# A nanobody interface with a DUF2147 domain-containing protein

Target, a DUF2147 domain-containing protein from Hyphomicrobiales: MKKRIAVAFTLALAPAAACAETWMVVEGVDGKVKGSWTVNVAGPAINGAAAMKTERGMAVTYKVAGNAQGDNYVIQRIQPSDGVACTYVGKAAGPKAIKGTANCGRDNVRWTALRTN

Starting binder, a 114-residue nanobody (VHH): QVQLVESGGGLVQAGGSLRLSCAASGSIFRILAMGWYRQAPGKQRELVAAIVDGDITIYADSVKGRFTLSRDNAKNTVYLQMNSLKPEDTAVYYCNVNDEEDYWGQGTQVTVSS

Structure prediction before any mutation:
Amino acid sequence: MKKRIAVAFTLALAPAAACAETWMVVEGVDGKVKGSWTVNVAGPAINGAAAMKTERGMAVTYKVAGNAQGDNYVIQRIQPSDGVACTYVGKAAGPKAIKGTANCGRDNVRWTALRTN
Amino acid sequence: QVQLVESGGGLVQAGGSLRLSCAASGSIFRILAMGWYRQAPGKQRELVAAIVDGDITIYADSVKGRFTLSRDNAKNTVYLQMNSLKPEDTAVYYCNVNDEEDYWGQGTQVTVSS
Repeated sequence: MKKRIAVAFTLALAPAAACAETWMVVEGVDGKVKGSWTVNVAGPAINGAAAMKTERGMAVTYKVAGNAQGDNYVIQRIQPSDGVACTYVGKAAGPKAIKGTANCGRDNVRWTALRTN
Repeated sequence: QVQLVESGGGLVQAGGSLRLSCAASGSIFRILAMGWYRQAPGKQRELVAAIVDGDITIYADSVKGRFTLSRDNAKNTVYLQMNSLKPEDTAVYYCNVNDEEDYWGQGTQVTVSS
């Protein structure tokens, strides 16, 4: 069993919880899916978790993973609770917003994130 | 350059109401988001409510159902109706416009006494 080899010592070097930030996220025409992403940004890397709801109140959860280069963002859903895979492509729109599209298979929909800080 | 004029803060008892307004003027090219942030002493500034992409309103969970953000498009003005105020709503409220740059008002104090 190799599960305990690196678990405690290596993870003590990751103080990332102090750098977590919340984005309020809207997707789709008229913002049919809304919620928040809690993300850690480490250099270009973006990782986190999303808690979203549809307009009917159904919960949709997923992890997010992606990157930013300059003003450009590419982020993907990981393990979405509804089975819908999406890729988010966006561009910074001022210091607090990211605007772009979510490609969820056949649908390309508007995507906007607004930083809460 | 964009100029923000805020009004409507003050002292109110718990359960009361206040209405904040913020008018944006100047060289407004494209408003991506307009709304309100707040900062209590010793705390990080946090989003309260914003209109995004001109038509989508978002609220912090702590204010949903109590606060209503509305907009007068002809005047580039947003209004924050704050009902059922609680002592934890006490903060300086800042109007924010996210155009291609980030513009902030001077802040207006809201104090909710118990």

In the starting model, the binder's CDR2 lay across target strand residues M24, V26, K34, T112 and L114, reached the loop at D30 and G31, and formed salt bridges with target K99 and R110. CDR1 and CDR3 met the target segment from A93 to K96, while framework residues Y37 and L47 lay along the target's C-terminus. Numbering is sequential along each chain and follows no antibody scheme.

All structures and effects on binding were computed, and none was measured. Each design was made from, and compared with, the best one so far, termed the working design. Mutations always refer to the binder.

## The CDR2 strand and CDR1

Here I58->Y sharply lowered predicted binding. The isoleucine had rested against target M24 and L114, whereas the tyrosine variant could not be placed reliably on the target. This hydrophobic patch may have had too little room for an aromatic ring with a polar tip. The starting sequence remained the working design.

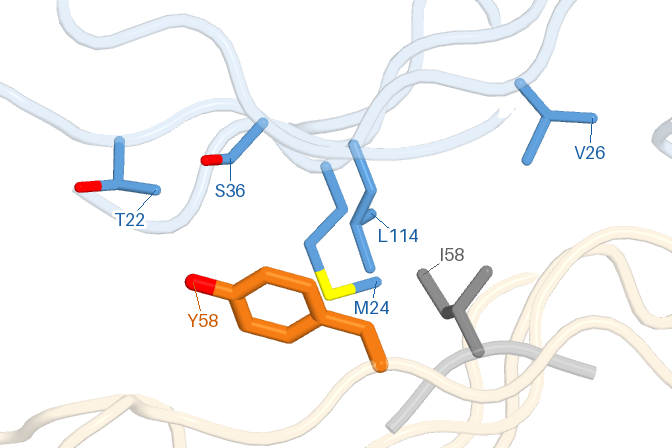
I58->Y beside target M24, V26 and L114, with the old side chain in gray, the new one in orange and target residues in blue. Dashes in these pictures mark polar contacts in a single prediction; the description keeps to bonds found in a majority of the models.

The T57->P variant's computed affinity was higher than that of the working design. Both residues made a backbone hydrogen bond to target K34, and elsewhere binder L32 shifted from target A93 to A97. Proline restricts backbone rotation, so it may have steadied a conformation already suited to the site. The mutation was carried forward.

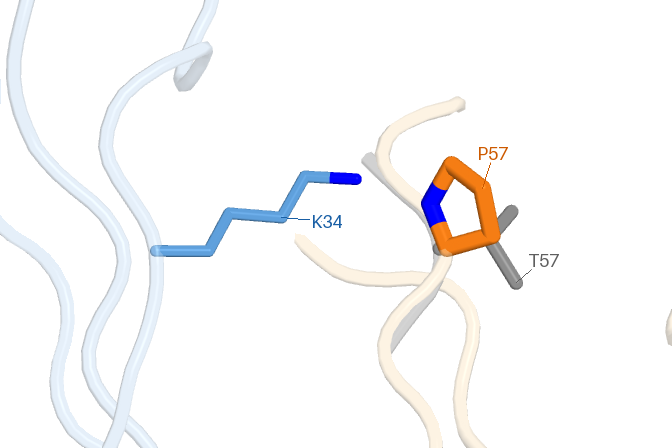
T57->P beside target K34.

With L32->N, the binder was predicted to hold the target more firmly. Leucine had leaned on target A97; asparagine lay against A93 and K99 and hydrogen-bonded to both, in the case of A93 through its backbone. Binder N98 also gained a bond to the target K96 backbone and binder V52 reached target L114, although binder R45 lost its bond to target N117. A polar side chain apparently made better use of this strand edge, and N32 was adopted.

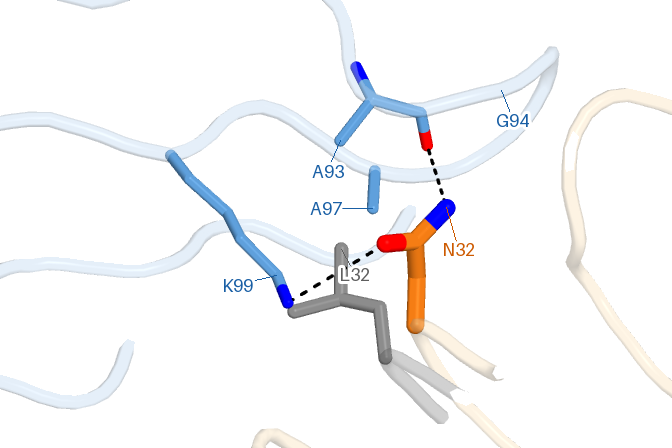
L32->N among target A93, G94, A97 and K99.

## Around the target's A93 to K99 segment

Modelled affinity after I56->T + N98->V + D102->G stood far below that of the working design. Binder I56 had covered target V26, D30 and G31, N98 had bonded to the backbone of target A93 and K96, and D102 had formed a salt bridge with target K96. No dependable complex emerged for the variant, and the loss could not be divided among the mutations.

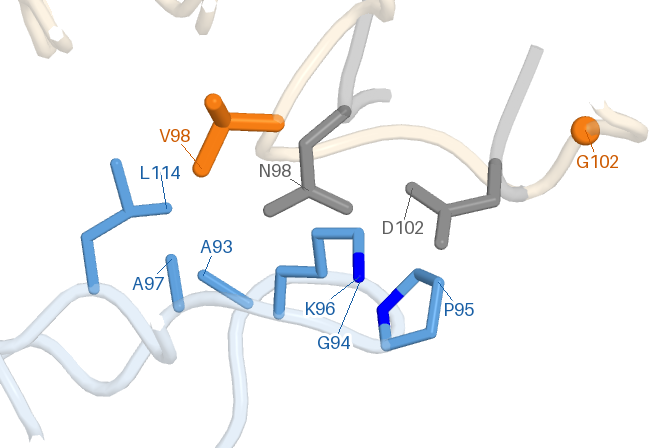
N98->V + D102->G near target A93 to A97 and L114, with the variant laid onto the earlier design's pose.

N98->D, compared with the working design, was predicted to reduce affinity. Aspartate kept the bond to the target K96 backbone and added a salt bridge with K96 and a bond to the A97 backbone, but gave up the bond to A93. Binder L47 also lost its backbone pairing with target T116, and binder Y37 its contact with target N117. The new charge pair evidently did not repay these losses, and N98 was retained.

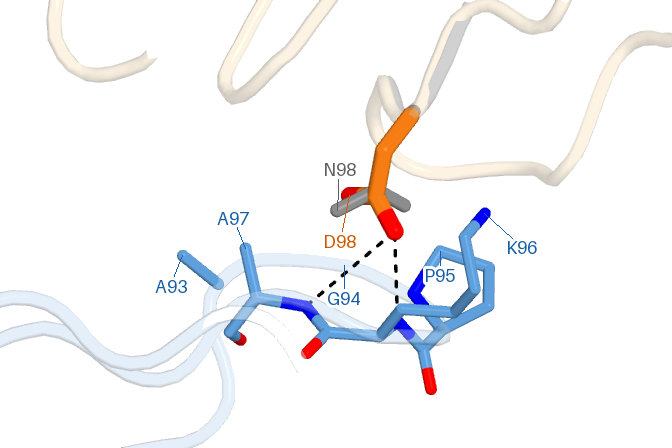
N98->D beside target A93, G94, P95, K96 and A97.

Here N32->S + D55->N raised predicted binding. Serine preserved the hydrogen bond to the target A93 backbone while giving up asparagine's contacts with target K99. Binder D55 had lacked a steady partner, and N55 only grazed target V29. Removing a negative charge near the loop bearing target D30 may have helped, but the contacts did not explain the gain or assign it to either mutation. Both entered the working design.

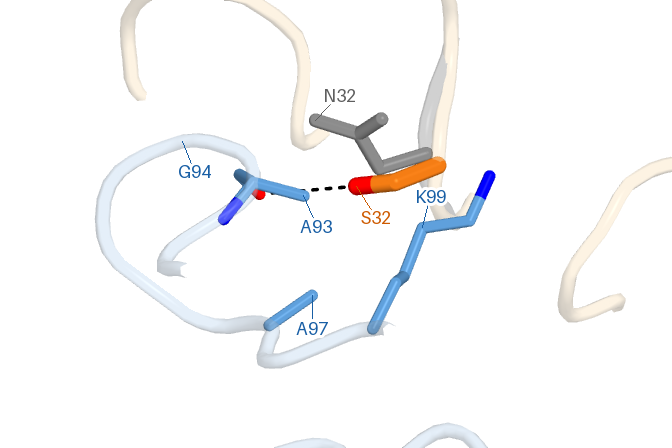
N32->S among target A93, G94, A97 and K99.

The S32->N + N98->G variant's affinity appeared lower in the prediction than that of the working design. N32 recovered its contacts with target K99, but G98 made no lasting contact where asparagine had bonded to the backbone of target A93 and K96. Losing those bonds was a plausible cause, although the reversal at position 32 could have contributed. Neither mutation was kept.

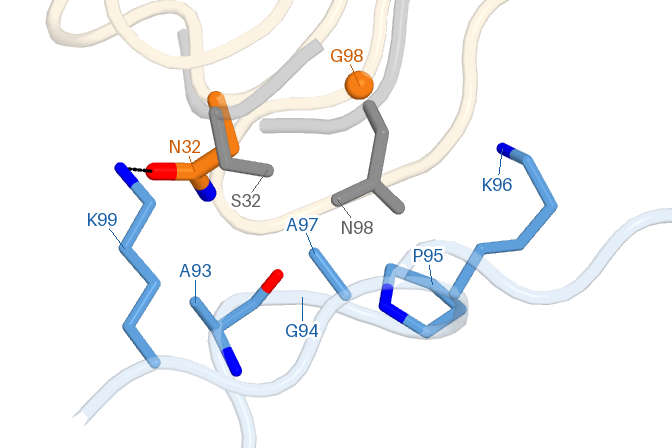
S32->N + N98->G beside target A93 to A97 and K99.

With S32->K + I56->Y + D99->N, the modelled binder held the target far less firmly. S32 had bonded to target A93, I56 had fitted against target V26, D30 and G31, and D99 had only skimmed target A93 to P95. The variant had no well-defined binding position. Crowding by tyrosine, or repulsion between the new lysine and target K99, were possible reasons.

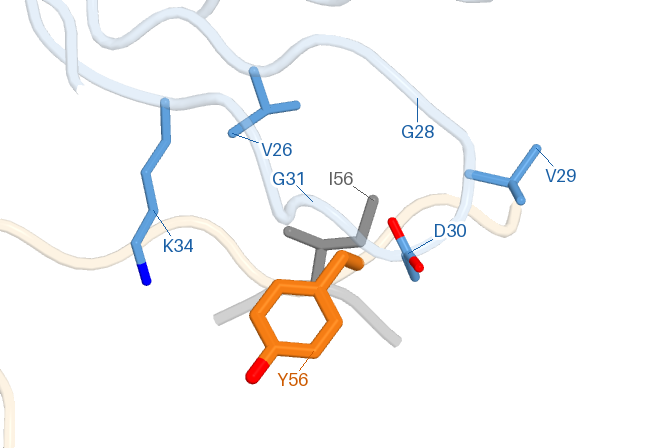
I56->Y near target V26, G28 to G31 and K34.

Predicted affinity after D102->T stood about level with that of the working design. Threonine still lay against target P95 but lost the packing and salt bridge with K96, while binder S32 gained packing against target A93. The salt bridge therefore seemed dispensable. With no clear gain, the working design kept D102.

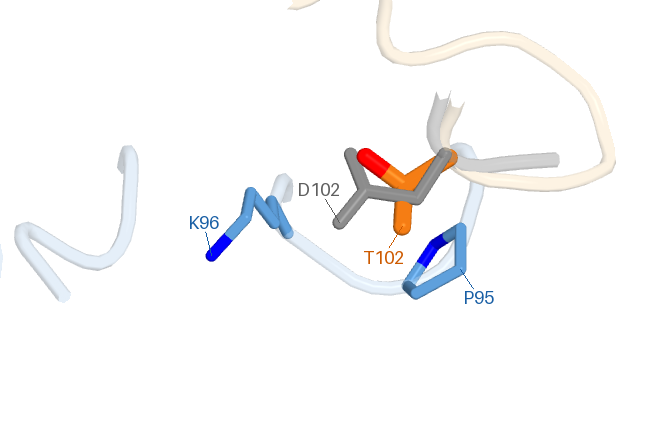
D102->T beside target P95 and K96.

## The M24 and V26 patch and the K96 loop of the target

P57->F + I58->V + D99->K, compared with the working design, was predicted to enhance affinity. F57 maintained the backbone bond to target K34. V58 only brushed target M24 and V26, where isoleucine had pressed against M24 and L114, and binder K99 stayed at the fringe of target A93 to P95. Elsewhere, binder N55 gained a hydrogen bond to the target V29 backbone. A small resettling of CDR2 may have been responsible, but no mutation could be credited alone. All three were carried forward.

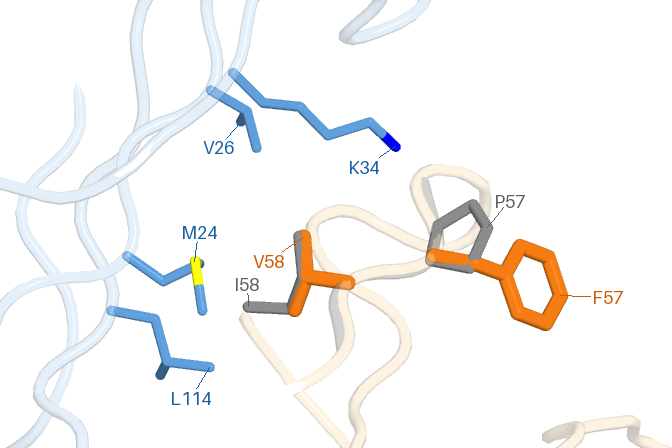
P57->F + I58->V with target M24, V26, K34 and L114.

Here V58->M + E101->I lowered computed binding. Methionine lay more fully against target M24, V26 and L114, while position 101 remained in glancing contact with target P95. However, binder A33 left target L114, and binder D53 and N55 lost their hydrogen bonds to target T112 and V29, respectively. The longer side chain may have filled the patch at its neighbors' expense, though the loss of the glutamate could also have mattered. The pair was discarded.

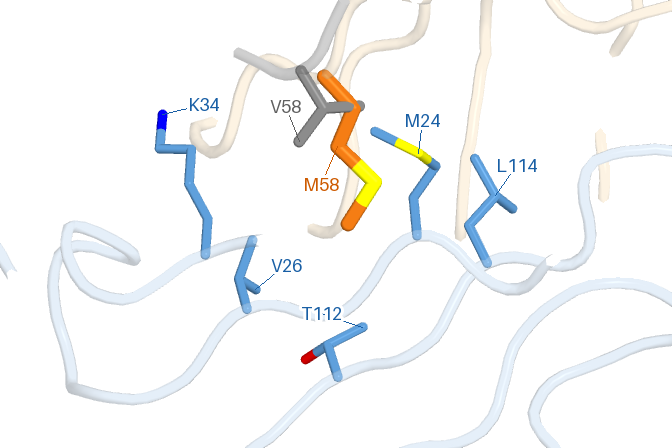
V58->M among target M24, V26, K34, T112 and L114.

The N96->D variant's expected affinity was far lower than that of the working design. Binder N96 had scarcely reached target K96, and aspartate formed a salt bridge with it. Binder R45 no longer sat close to that like-charged lysine, and binder E101 gained contact with target P95. Against these apparent benefits, binder Y37 lost target N117 and binder N55 lost its bond to target V29. The contacts did not account for so large a drop; the cost of partly burying a carboxylate was one possibility.

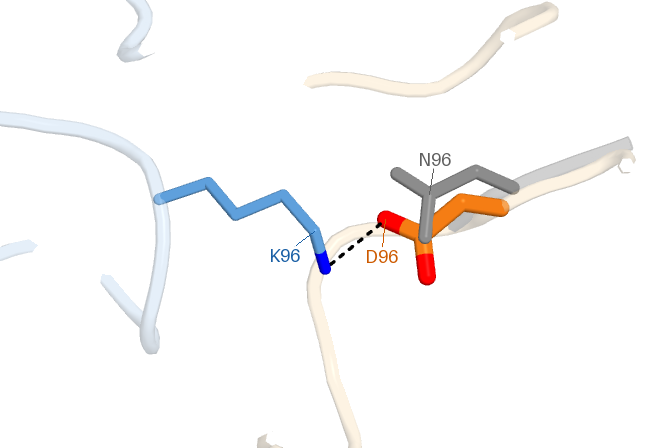
Binder mutation N96->D beside target K96.

With I56->G, the binder was predicted to hold the target less firmly. Isoleucine had covered target V26, D30 and G31, whereas glycine hardly reached V26 and G31. Binder V52 picked up contacts with target V26 and L114, and binder N55 with target D30, but these apparently could not replace the missing hydrophobic side chain. I56 was retained.

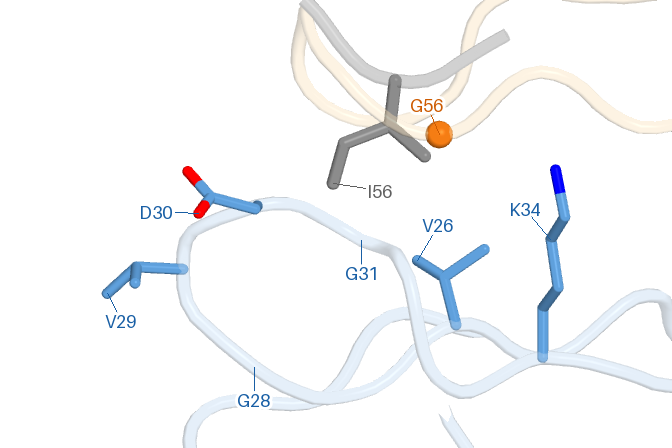
I56->G near target V26, G28 to G31 and K34.

Computed affinity after D102->G stood far below that of the working design. Glycine kept none of aspartate's contacts with target P95 and K96. Binder Y37 again lost target N117, and binder N55 its bond to target V29. Because threonine had been tolerated in an earlier working design without the salt bridge, the likelier causes were lost packing against P95 or a more flexible CDR3.

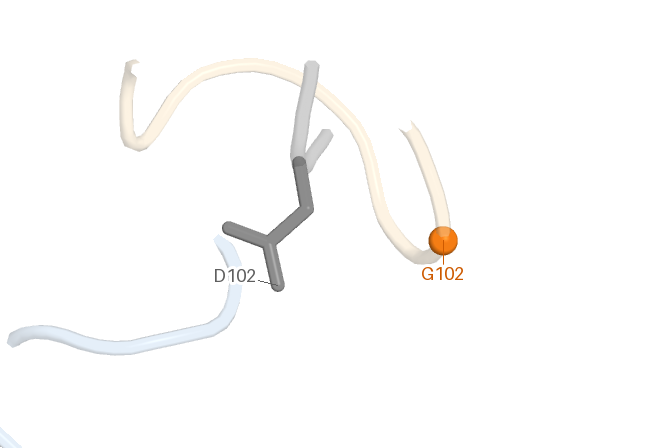
D102->G with the old binder laid onto the new pose, where no target residue is near enough to be drawn.

## The CDR loops at target A93 and V29

S32->R + F57->V + Y59->K, compared with the working design, was predicted to reduce affinity greatly. S32 had bonded to the target A93 backbone, the F57 backbone had bonded to target K34, and Y59 had lightly met target M24. The variant's placement was too uncertain for contacts to be read. Added positive charge may have suited this lysine-bearing surface poorly, but the mutations were not tested separately.

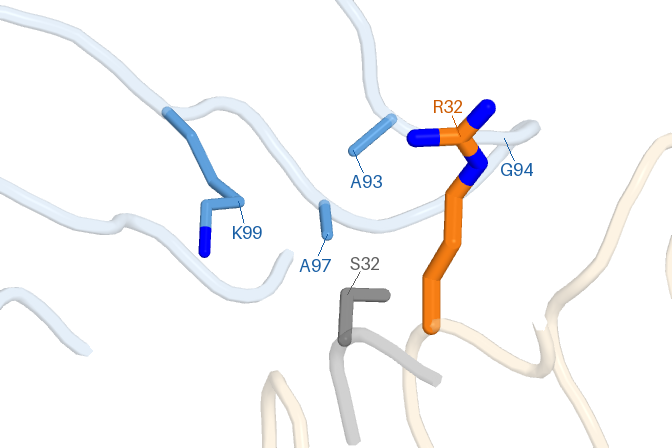
S32->R among target A93, G94, A97 and K99.

Here S32->W + N55->W markedly lowered predicted binding. W32 lay against target A93 and K99 without serine's hydrogen bond to A93, and W55 traded the bond to target V29 for marginal contact with V29 and D30. Binder D53 gained packing against target K99. Together, the large rings seemed a poor exchange for small side chains that bonded to the target backbone, and neither was kept.

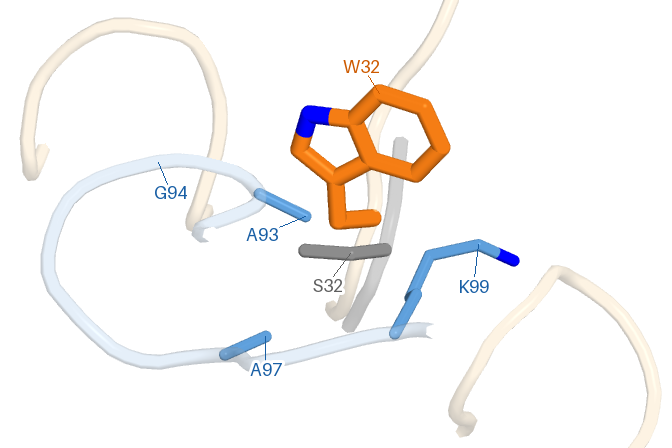
S32->W among target A93, G94, A97 and K99.

The I56->P + Y59->R + N98->R variant's modelled affinity was far lower than that of the working design. The mutations replaced the isoleucine over target V26, D30 and G31, the tyrosine near target M24, and the asparagine bonded to target A93 and K96. No trustworthy arrangement of the complex was obtained. Arginine was probably too long to reproduce the N98 bonds, although any of the three changes could have contributed.

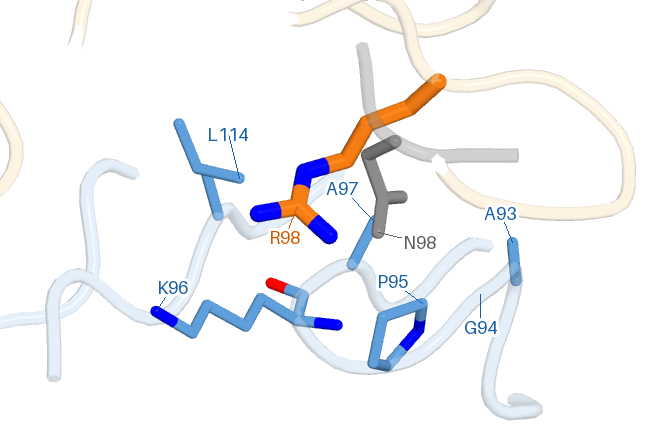
N98->R near target A93 to A97 and L114.

## The whole interface

The best design carried L32->S + D55->N + T57->F + I58->V + D99->K relative to the start. It was predicted to bind far better than the starting nanobody, and its interface was modelled with confidence.

Final sequence: QVQLVESGGGLVQAGGSLRLSCAASGSIFRISAMGWYRQAPGKQRELVAAIVDGNIFVYADSVKGRFTLSRDNAKNTVYLQMNSLKPEDTAVYYCNVNKEEDYWGQGTQVTVSS

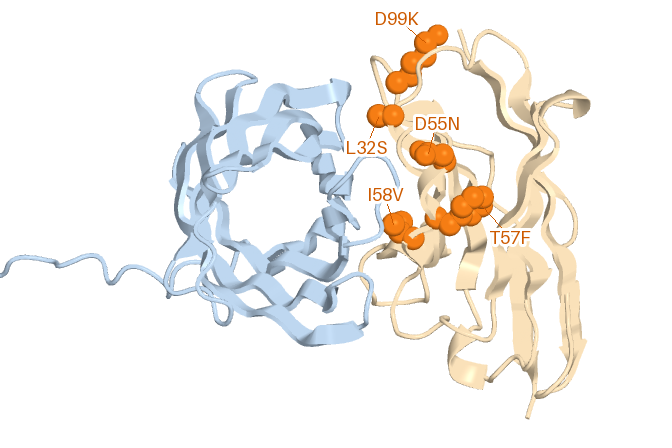
The final complex, with the target in pale blue, the binder in pale orange and side chains that differ from the start as orange spheres.

The predictions favored small, neutral, polar side chains that could hydrogen-bond to the target backbone: binder S32 to target A93, N98 to target A93 and K96, and N55 to target V29. Over the target's hydrophobic strands they favored compact aliphatic residues, with isoleucine at binder position 56 and, on the evidence of combined mutations, valine at 58. Position 57 bonded through its backbone and accepted both proline and phenylalanine. Position 102 appeared to need a side chain against target P95, with aspartate and threonine serving about equally.

Several unmutated binder residues carried the rest of the interface. Y37 and L47 lay along the target's C-terminus, A33 and V52 met target L114 and T112, respectively, W104 lay against target K96, and D53 paired with target K99.

The predictions disfavored glycine at binder positions 56 and 102, tyrosine at 58, and aspartate at 96 or 98, even though each aspartate formed a salt bridge with target K96. Designs with large or positively charged residues at position 32 also fared poorly, though all carried other mutations. In general, the predictions favored preserving the hydrogen bonds to the target backbone and the framework contacts over adding bulk or charge pairs.